Let's begin with the two partners. The target is a Roadblock/LAMTOR2 domain-containing protein from an unclassified Candidatus Micrarchaeota archaeon, and the chain shown may be only one domain of it. The binder is a minibinder of 70 residues.

Target sequence: MDSIRVALKEALIALEKGAREIKSCAIIRRDGIMLESTLPLSMGTGPLTKLDLKRGTATVARLGALLANTSDVVSGELGRGNLQQLVVDTPEGKMVLLGAGPEVILLCHVKELTPIVMLNISGACAKIKKILA
Starting binder sequence: DDVEVFKVGDLEVVIQLKTEKDPKGKDQFPLVLTIIKGGEVIRFRFYFDEPFDPDDQKKAKKVFEKLLKN

The predicted pose of the binder on its target:
Amino acid sequence: MDSIRVALKEALIALEKGAREIKSCAIIRRDGIMLESTLPLSMGTGPLTKLDLKRGTATVARLGALLANTSDVVSGELGRGNLQQLVVDTPEGKMVLLGAGPEVILLCHVKELTPIVMLNISGACAKIKKILA
Amino acid sequence: DDVEVFKVGDLEVVIQLKTEKDPKGKDQFPLVLTIIKGGEVIRFRFYFDEPFDPDDQKKAKKVFEKLLKN
Repeated sequence: MDSIRVALKEALIALEKGAREIKSCAIIRRDGIMLESTLPLSMGTGPLTKLDLKRGTATVARLGALLANTSDVVSGELGRGNLQQLVVDTPEGKMVLLGAGPEVILLCHVKELTPIVMLNISGACAKIKKILA
Repeated sequence: DDVEVFKVGDLEVVIQLKTEKDPKGKDQFPLVLTIIKGGEVIRFRFYFDEPFDPDDQKKAKKVFEKLLKN
């Protein structure tokens, strides 16, 4: 494991230690490649899997990239600025997706989304940006 | 008036453009997409860094109609 991957993994571990509400987290490239994760992420089969059914079973990384790319399409059509965050409420819990650099996304599966949890996630995004800079 | 309700196949879709306050009192502008299928509800909150304008609801409907039909 190279030093960048070690630093990314340490950032995710620190994030989970700082907020017990976080069940798992992953660092994902917008092209759908997972750079690092703490635990297997699962996402419920929701209406967005319908968007991805032609390609077979979606991975967490590919679904995260799809959601980020969908957000960009919506932003472009609405003439809006960049996506700040995406929150998905599912029967299995909440998924939080934030940009952690120009080509990288931080994806978190959380029990409950509180201001303290969001602060920890934002801090991890800043740390990831520095590691990948 | 900031709500669009429509169907795509067996999905009931609700789009809401909202103004909300974060815990610090700063305005946030989520597009809230609610998808209902067979009693299951999944909600997406897309937070953008600029406020919506009056025509954005119809544009959002068009975008999500295309996305959900695929």

How does the starting design sit? In the predicted complex, the binder's fourth strand runs beside a target strand, and the backbones of Arg43, Arg45 and Tyr47 hydrogen-bond with the target's Asp89, Val87 and Gln84/Gln85. Between them, the binder's Phe44 and Phe46 rest on nonpolar target residues such as Leu86 and Val88. The loop after the strand reaches the target's Arg80, where the binder's Asp56 forms a salt bridge. The binder's first helix lays Lys59, Val63 and Phe64 against the target's Val74, Glu77 and Leu78. At the other end, the binder's Pro23 touches the target's Pro115.

Structures and outcomes alike are computed, not measured: we judge each substitution by how a structure prediction model scores the interface with and without it. Whether any of these designs really binds is unknown.

Problem: Binder residue 26 is in a loop, and 45 is in the fourth strand. Will p.Lys26Leu/p.Arg45Ile let the binder engage the target more strongly?

Solution: Yes, more strongly, by prediction, so both substitutions are carried forward. Residue 26 has no steady target contact before or after. At 45, the backbone bonds to the target's Val87 remain, and Ile45 adds side-chain packing on that valine. A nonpolar side chain probably suits valine better than a charged one, though the pair was not tested separately.

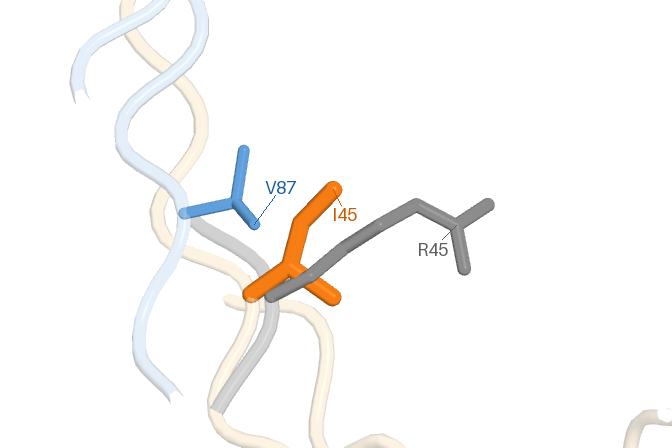
p.Arg45Ile on the binder, with the target's Val87; the old side chain is gray, the new one orange and the target's residue blue. Throughout, dashed lines are the polar contacts of just the one model drawn; the description keeps to bonds found in a majority of the models.

Problem: Now four changes: one in strand three, two in strand four, one in the loop beyond. Is p.Leu31Phe/p.Tyr47Ala/p.Phe48Leu/p.Asp53Asn harmful or helpful to the complex with the target?

Solution: Harmful, and severely so in the prediction; the best design so far stands. There, Tyr47 bonds through its backbone to the target's Gln84 and Gln85, Phe48 packs on Ser75 and Leu83, and Asp53 forms a salt bridge with Arg80. Leu31 has only marginal contact. In the variant, the model finds no dependable placement for any of the four. Losing Asp53's negative charge opposite Arg80 may contribute, but the blame can't be divided.

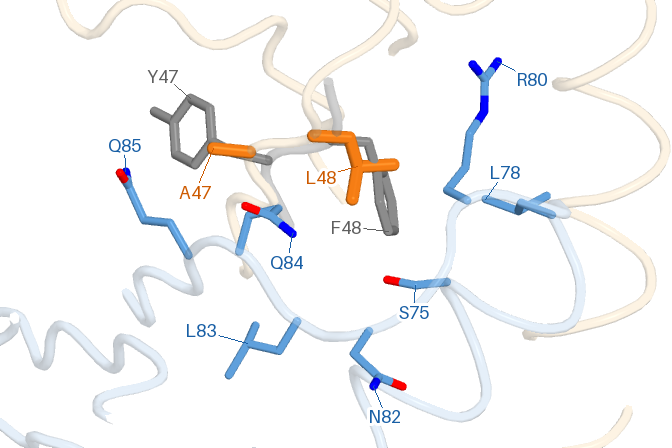
p.Tyr47Ala and p.Phe48Leu on the binder, near the target's Ser75, Leu78, Arg80, Leu83 and Gln85.

Problem: Return to strand four, with one loop change added. Good or bad for binding: p.Lys24Leu/p.Arg43Lys/p.Tyr47Leu/p.Phe48Tyr?

Solution: Good, the model predicts, and all four are kept. Lys43 gives up Arg43's salt bridge with the target's Asp89 but keeps the backbone bonds. Leu47 still pairs with and packs on Gln85, while losing Gln84. Tyr48 gains a hydrogen bond to Ser75 and packs on Arg80, leaving Leu83. Leu24 has no steady contact yet. Tyrosine's hydroxyl plausibly suits polar Ser75, but the gain belongs to the set.

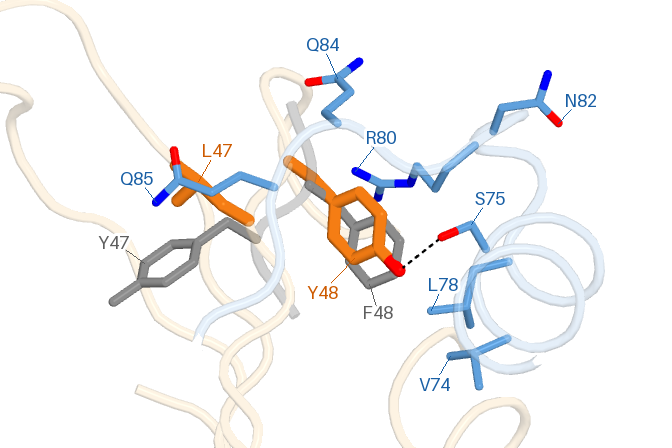
p.Tyr47Leu and p.Phe48Tyr on the binder, near the target's Ser75, Arg80, Gln84 and Gln85.

Problem: Ala60, on the binder's helix, lies at the edge of the target's Leu78. Would the p.Ala60Glu variant bind the target less well than the best design so far?

Solution: Yes, far less well, according to the prediction, so Ala60 stays. This is a surprise, because Glu60 packs on Leu78 and forms a salt bridge with the target's Arg80. Meanwhile, the binder's Glu50 and Pro51 lose their backbone hydrogen bonds to that same arginine. These contacts don't account for so large a drop.

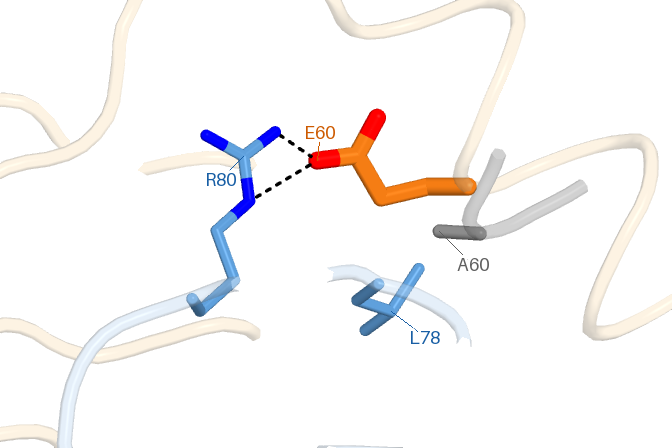
p.Ala60Glu on the binder, with the target's Leu78 and Arg80.

Problem: Glu40 sits early in the fourth strand and has no steady target contact. Claim: the p.Glu40Arg variant is a better binder than the best design so far. Agree or disagree?

Solution: Agree; it is predicted to bind better, and Arg40 is carried forward. The new side chain packs on the target's Pro91 and forms a salt bridge with Glu92. Opposite charges offer a likely reason. Elsewhere, the binder's Leu24 now packs on Leu113, Thr114 and Pro115, while Pro23 leaves Pro115.

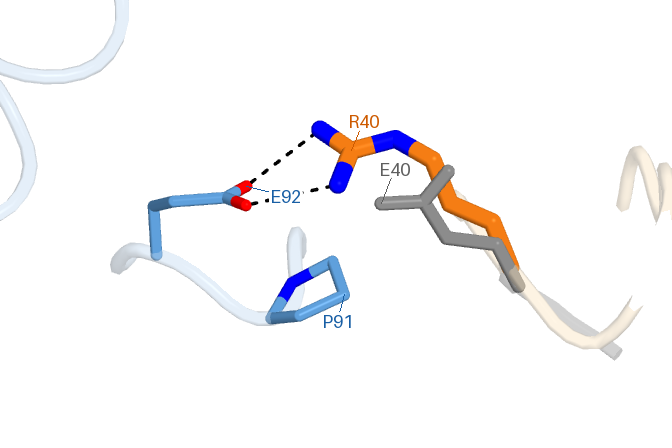
p.Glu40Arg on the binder, with the target's Pro91 and Glu92.

Problem: Next come a loop residue, a strand residue and two helix residues. Will p.Leu24His/p.Arg40Lys/p.Lys59Glu/p.Phe64Arg let the binder engage the target more strongly?

Solution: No, much less strongly, in the model's estimate; nothing is kept. Before the change, Leu24 packs on the target's Leu113, Thr114, Pro115 and Met118, Arg40 holds Glu92, Lys59 packs on Leu78, and Phe64 on Val74. Afterward, none of the four has a trustworthy position. Placing a charged arginine where Phe64 met a valine is a plausible cost, but no single change can be singled out.

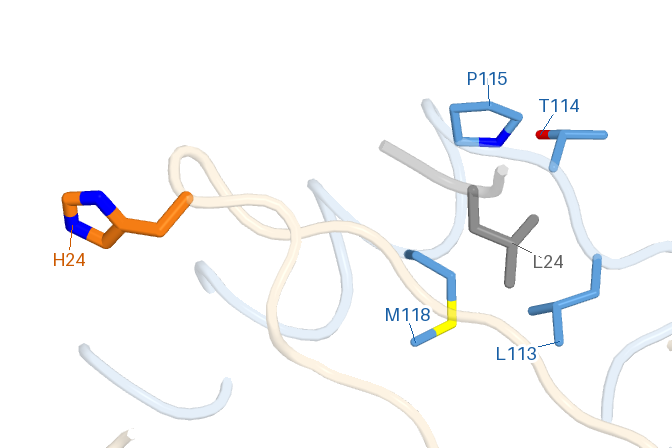
p.Leu24His, the variant laid onto the earlier design's pose, near the target's Leu113, Thr114, Pro115 and Met118.

Problem: Three strand-four residues change along with one on the helix. Is p.Arg40Met/p.Phe46Ala/p.Leu47Phe/p.Val63Tyr harmful or helpful to the complex with the target?

Solution: Harmful, with a large predicted loss, so the best design so far is unchanged. In it, Phe46 packs on the target's Ser71, Val74 and Leu86, Val63 on Val74 and Glu77, and Leu47 on Gln85, while Arg40 holds Glu92. The variant's interface can't be placed reliably. Alanine is much smaller than phenylalanine and probably leaves space unfilled, but the other three may matter as much.

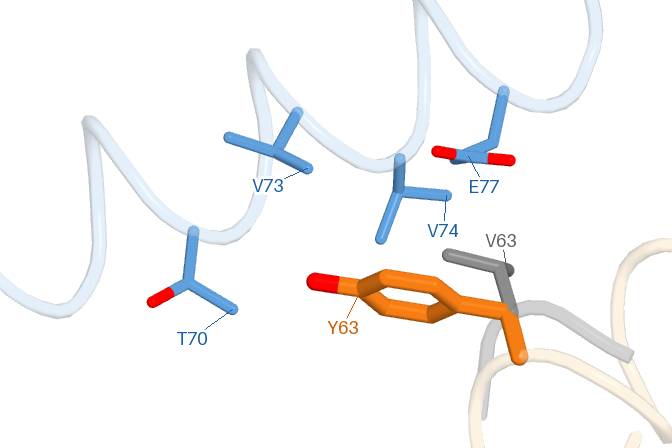
p.Val63Tyr on the binder, near the target's Thr70, Val73, Val74 and Glu77.

Problem: Phe46 faces nonpolar target residues, and Leu26 packs on Met118. Good or bad for binding: p.Leu26Ala/p.Phe46Tyr?

Solution: Neither good nor bad; the prediction is about level, and neither is adopted. Ala26 loses Met118, and the binder's Leu24 lets go of Leu113, Thr114 and Pro115. Tyr46 keeps Ser71 and Leu86 and trades Val74 for Leu83, perhaps because it is still a large aromatic. Asp49 also gains a hydrogen bond to Gln84. One change could be masking the other.

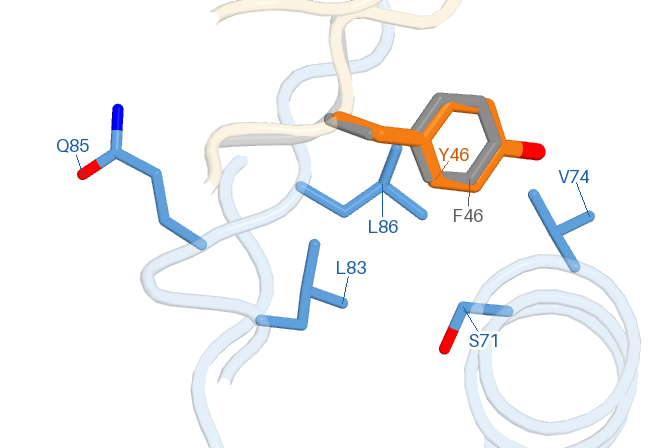
p.Phe46Tyr on the binder, near the target's Ser71, Val74, Leu83 and Leu86.

Problem: Phe44, in strand four, packs on the target's Leu67 and Val88. Would the p.Phe44Ile variant bind the target less well than the best design so far?

Solution: Yes, less well, by prediction, and Phe44 remains. Ile44 keeps Val88 and picks up Leu86 but loses Leu67. Isoleucine is smaller and not aromatic, so it probably covers less of this nonpolar patch. The binder's Leu24 also loses its contacts with Leu113, Thr114 and Pro115.

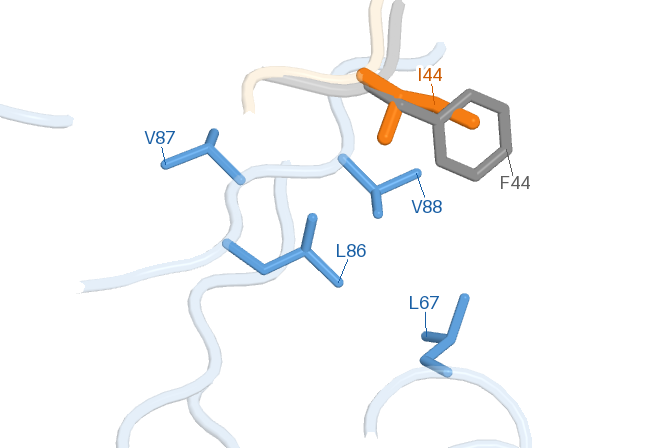
p.Phe44Ile on the binder, near the target's Leu67, Leu86 and Val88.

Problem: The same strand position now changes together with the binder's own Leu67, on the helix. Claim: the p.Phe44Trp/p.Leu67Glu variant is a better binder than the best design so far. Agree or disagree?

Solution: Disagree; it is predicted to bind far worse, and both residues revert. Phe44 had packed on the target's Leu67 and Val88, and the binder's Leu67 on the target's Thr70. Neither replacement settles into a reliable position. Trading a nonpolar leucine for a charged glutamate may hurt, but the tryptophan can't be cleared.

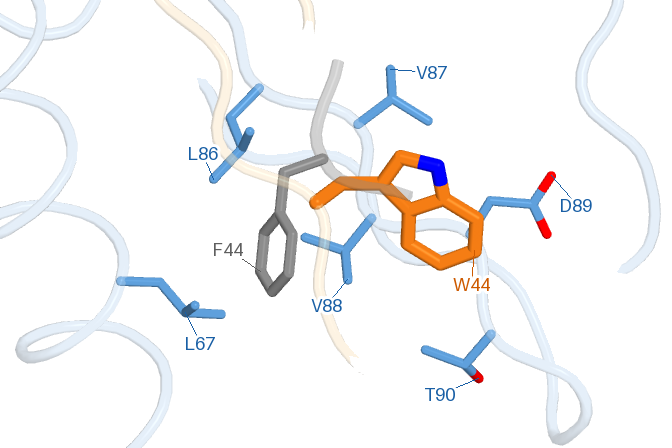
p.Phe44Trp, the variant laid onto the earlier design's pose, near the target's Leu67, Leu86 and Val88.

Problem: Gly25 sits in the loop between Leu24 and Leu26, with no steady target contact. Will p.Gly25Tyr let the binder engage the target more strongly?

Solution: Yes, more strongly, the model predicts, and Tyr25 is carried forward. It packs on the target's Val87, where glycine had no side chain to offer. The binder's Leu26 adds Pro115, and Gln28 gains a hydrogen bond to Gln85. Asp49 loses a backbone hydrogen bond to Gln84. The new aromatic surface is the likely benefit.

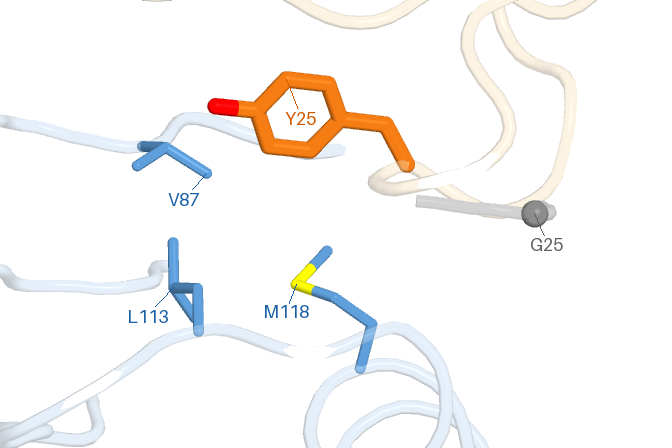
p.Gly25Tyr, the old binder laid onto the new pose, near the target's Val87, Leu113 and Met118.

Problem: Lys43 pairs through its backbone with the target's Asp89. Is p.Lys43Arg harmful or helpful to the complex with the target?

Solution: Neither; it is predicted to be roughly neutral, and Lys43 stays. The backbone bonds persist, and both side chains are positively charged, which probably explains the small effect. The binder's Phe44 does lose its packing on the target's Leu67.

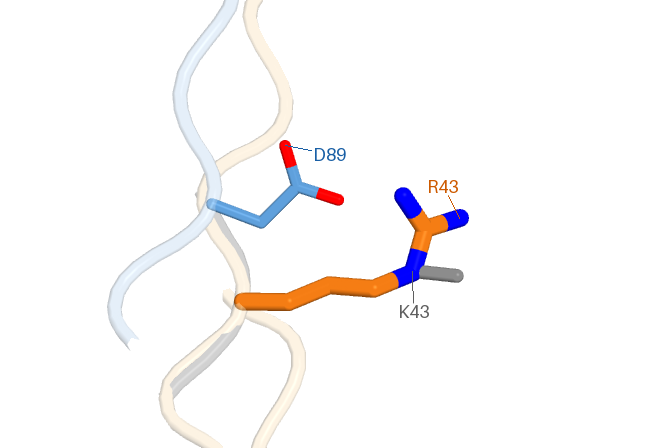
p.Lys43Arg on the binder, with the target's Asp89.

Problem: What if the charge at that position disappears? Good or bad for binding: p.Lys43Met?

Solution: Neither good nor bad; the predicted strength is about equal, so lysine is retained. Met43 keeps the backbone bonds with Asp89 and also packs on it. The backbone, which all these side chains share, probably matters more here than charge.

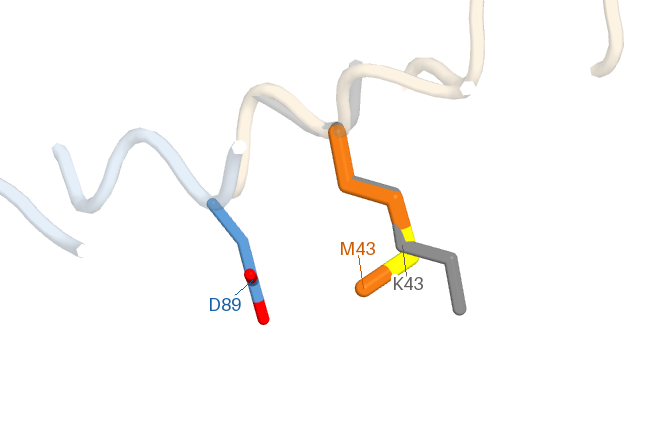
p.Lys43Met on the binder, with the target's Asp89.

Problem: Leu26 now packs on the target's Pro115, Met118 and Leu119. Would the p.Leu26Trp variant bind the target less well than the best design so far?

Solution: Yes, less well, in the prediction; Leu26 stays. Trp26 keeps only Leu119, and the binder's Phe44 loses the target's Leu67. Tryptophan is nonpolar enough but much larger, so it probably fits this spot poorly.

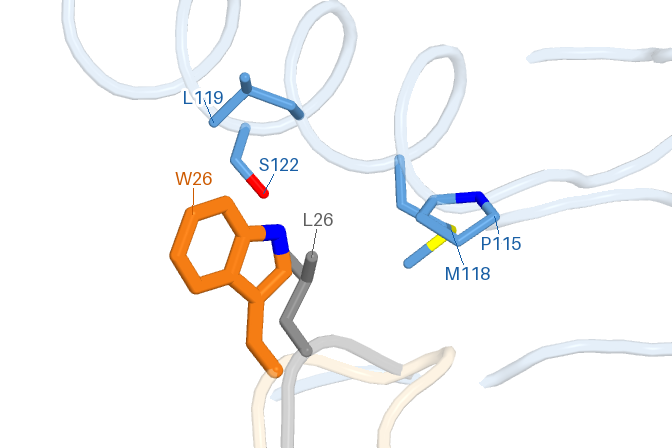
p.Leu26Trp on the binder, near the target's Pro115, Met118 and Leu119.

Problem: Asp56, on the helix, forms a salt bridge with the target's Arg80 and packs on Leu78. Claim: the p.Asp56Glu variant is a better binder than the best design so far. Agree or disagree?

Solution: Disagree; the model expects it to bind worse, and aspartate is kept. Glu56 preserves the salt bridge but not the packing on Leu78, which the binder's Tyr48 loses as well. The charge is the same, so the longer side chain is the likely culprit.

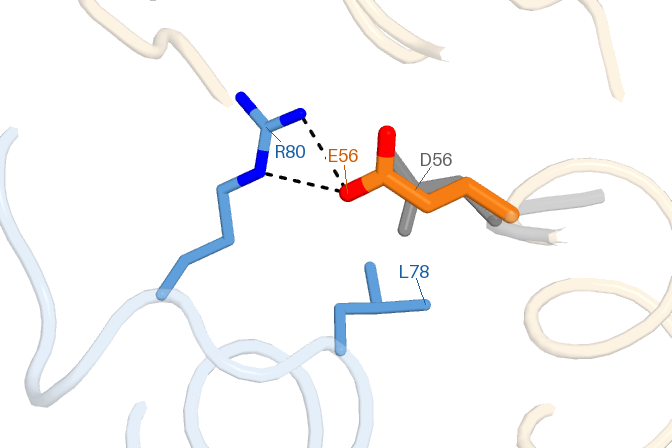
p.Asp56Glu on the binder, with the target's Leu78 and Arg80.

Problem: Ile42, in strand four, packs on the target's Thr90. Will p.Ile42Lys let the binder engage the target more strongly?

Solution: No, about as strongly, by prediction, so Ile42 remains. Lys42 packs on Thr90 too. Threonine is small and partly polar, which may be why it accepts either neighbor.

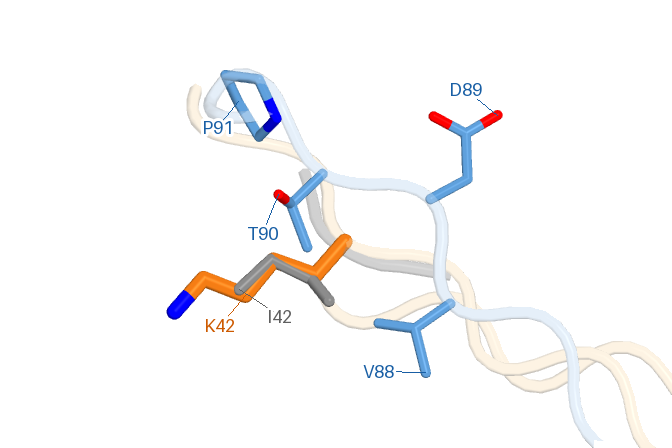
p.Ile42Lys on the binder, near the target's Val88, Thr90 and Pro91.

Problem: Glu50, in the loop after strand four, makes a backbone hydrogen bond to the target's Arg80. Is p.Glu50Asp harmful or helpful to the complex with the target?

Solution: Neither; the prediction barely moves, and Glu50 stays. Asp50 makes the same backbone bond and carries the same charge, so little of substance seems to change.

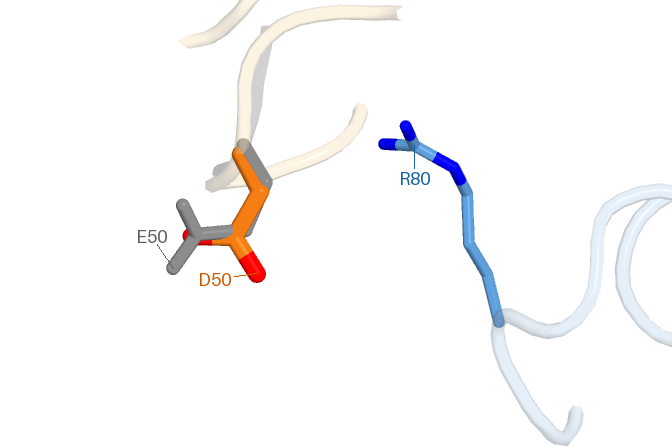
p.Glu50Asp on the binder, with the target's Arg80.

Problem: One loop residue and three strand-four residues change together. Good or bad for binding: p.Gln28Ile/p.Val41Ser/p.Phe46Tyr/p.Leu47Asn?

Solution: Bad, by a wide predicted margin, and none is adopted. Ile28 loses Gln28's hydrogen bond to the target's Gln85, as a nonpolar side chain must. Val41 and Ser41 both make only slight contact. Tyr46 keeps its neighbors and adds Leu83, and Asn47 gains pairing with Gln84. Yet the binder's Leu24 loses Leu113 and Thr114, and Tyr25 loses Val87. The loop's retreat may contribute, but the substitutions can't be ranked.

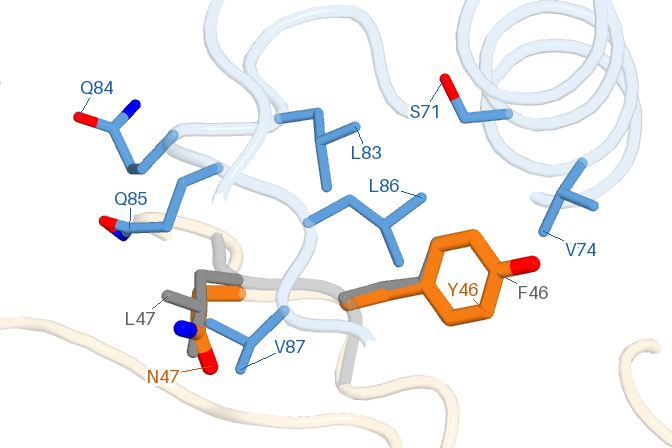
p.Phe46Tyr and p.Leu47Asn on the binder, near the target's Ser71, Val74, Leu83, Gln84 and Gln85.

Problem: Ile15, in strand two, has no steady target contact; the other three residues here do. Would the p.Ile15Leu/p.Leu26Gly/p.Ile45Gln/p.Tyr48Phe variant bind the target less well than the best design so far?

Solution: Yes, far less well, the model predicts, so all four are dropped. Leu15 still has no steady contact. Gly26 abandons Pro115, Met118 and Leu119; Gln45 keeps its backbone bonds but not its packing on Val87; Phe48 loses the hydrogen bond to Ser75. The binder's Leu24 and Tyr25 also lose contacts. Loss of nonpolar side chains probably matters, though the shares are unknown.

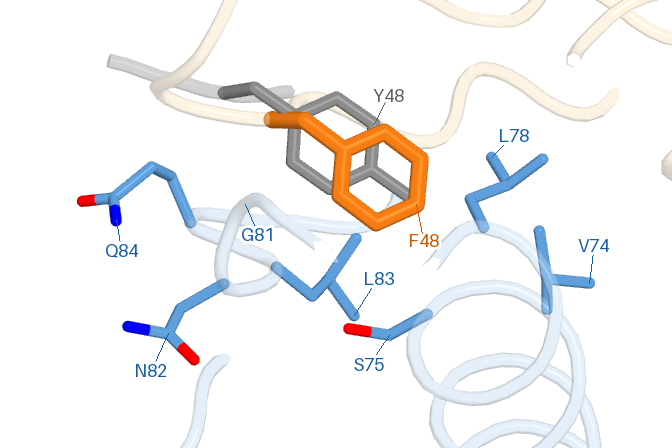
p.Tyr48Phe on the binder, near the target's Val74, Ser75, Leu78 and Leu83.

So which design leads? It is the p.Gly25Tyr variant, which also carries Leu24, Leu26, Arg40, Lys43, Ile45, Leu47 and Tyr48. It is predicted to bind far better than the starting design, through a confidently modelled interface.

Final binder sequence: DDVEVFKVGDLEVVIQLKTEKDPLYLDQFPLVLTIIKGGRVIKFIFLYDEPFDPDDQKKAKKVFEKLLKN

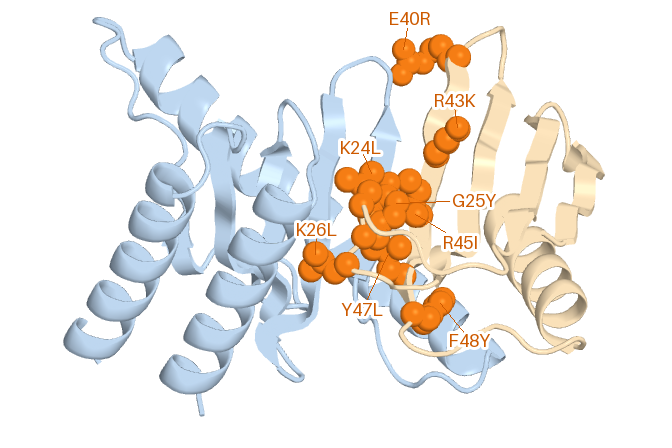
The whole final complex, with the target pale blue, the binder pale orange, and the side chains that differ from the start shown as orange spheres.

What, then, does this target want from a binder? The predictions favor a strand whose backbone pairs with the target's Asp89, Val87 and Gln85, here through binder residues 43, 45 and 47. Side chains matter unevenly along it. Position 44 favors phenylalanine over isoleucine; 45 appears to suit a nonpolar residue against Val87; 46 seems to want a large aromatic; and 48 does well as tyrosine beside Ser75 and Arg80. Positions 42, 43 and 50 tolerate the changes tried singly. At 40, a positive charge answers the target's Glu92.

In the loop, the predictions favor leucine at 24 and 26 and tyrosine at 25, against Val87 and the patch from Leu113 to Leu119. Tryptophan at 26 is too much of a good thing. Alanine there came out level, but only alongside Tyr46.

On the helix, aspartate at 56 is favored for Arg80, and even glutamate is worse. Keep position 60 small: glutamate there is heavily penalized despite its apparent salt bridge. Nonpolar residues at 63, 64 and 67 look sensible against Val74 and Thr70, but they were changed only within failing combinations, so that advice is tentative. Above all, avoid judging a substitution by its own new contact alone; check what the rest of the interface gives up.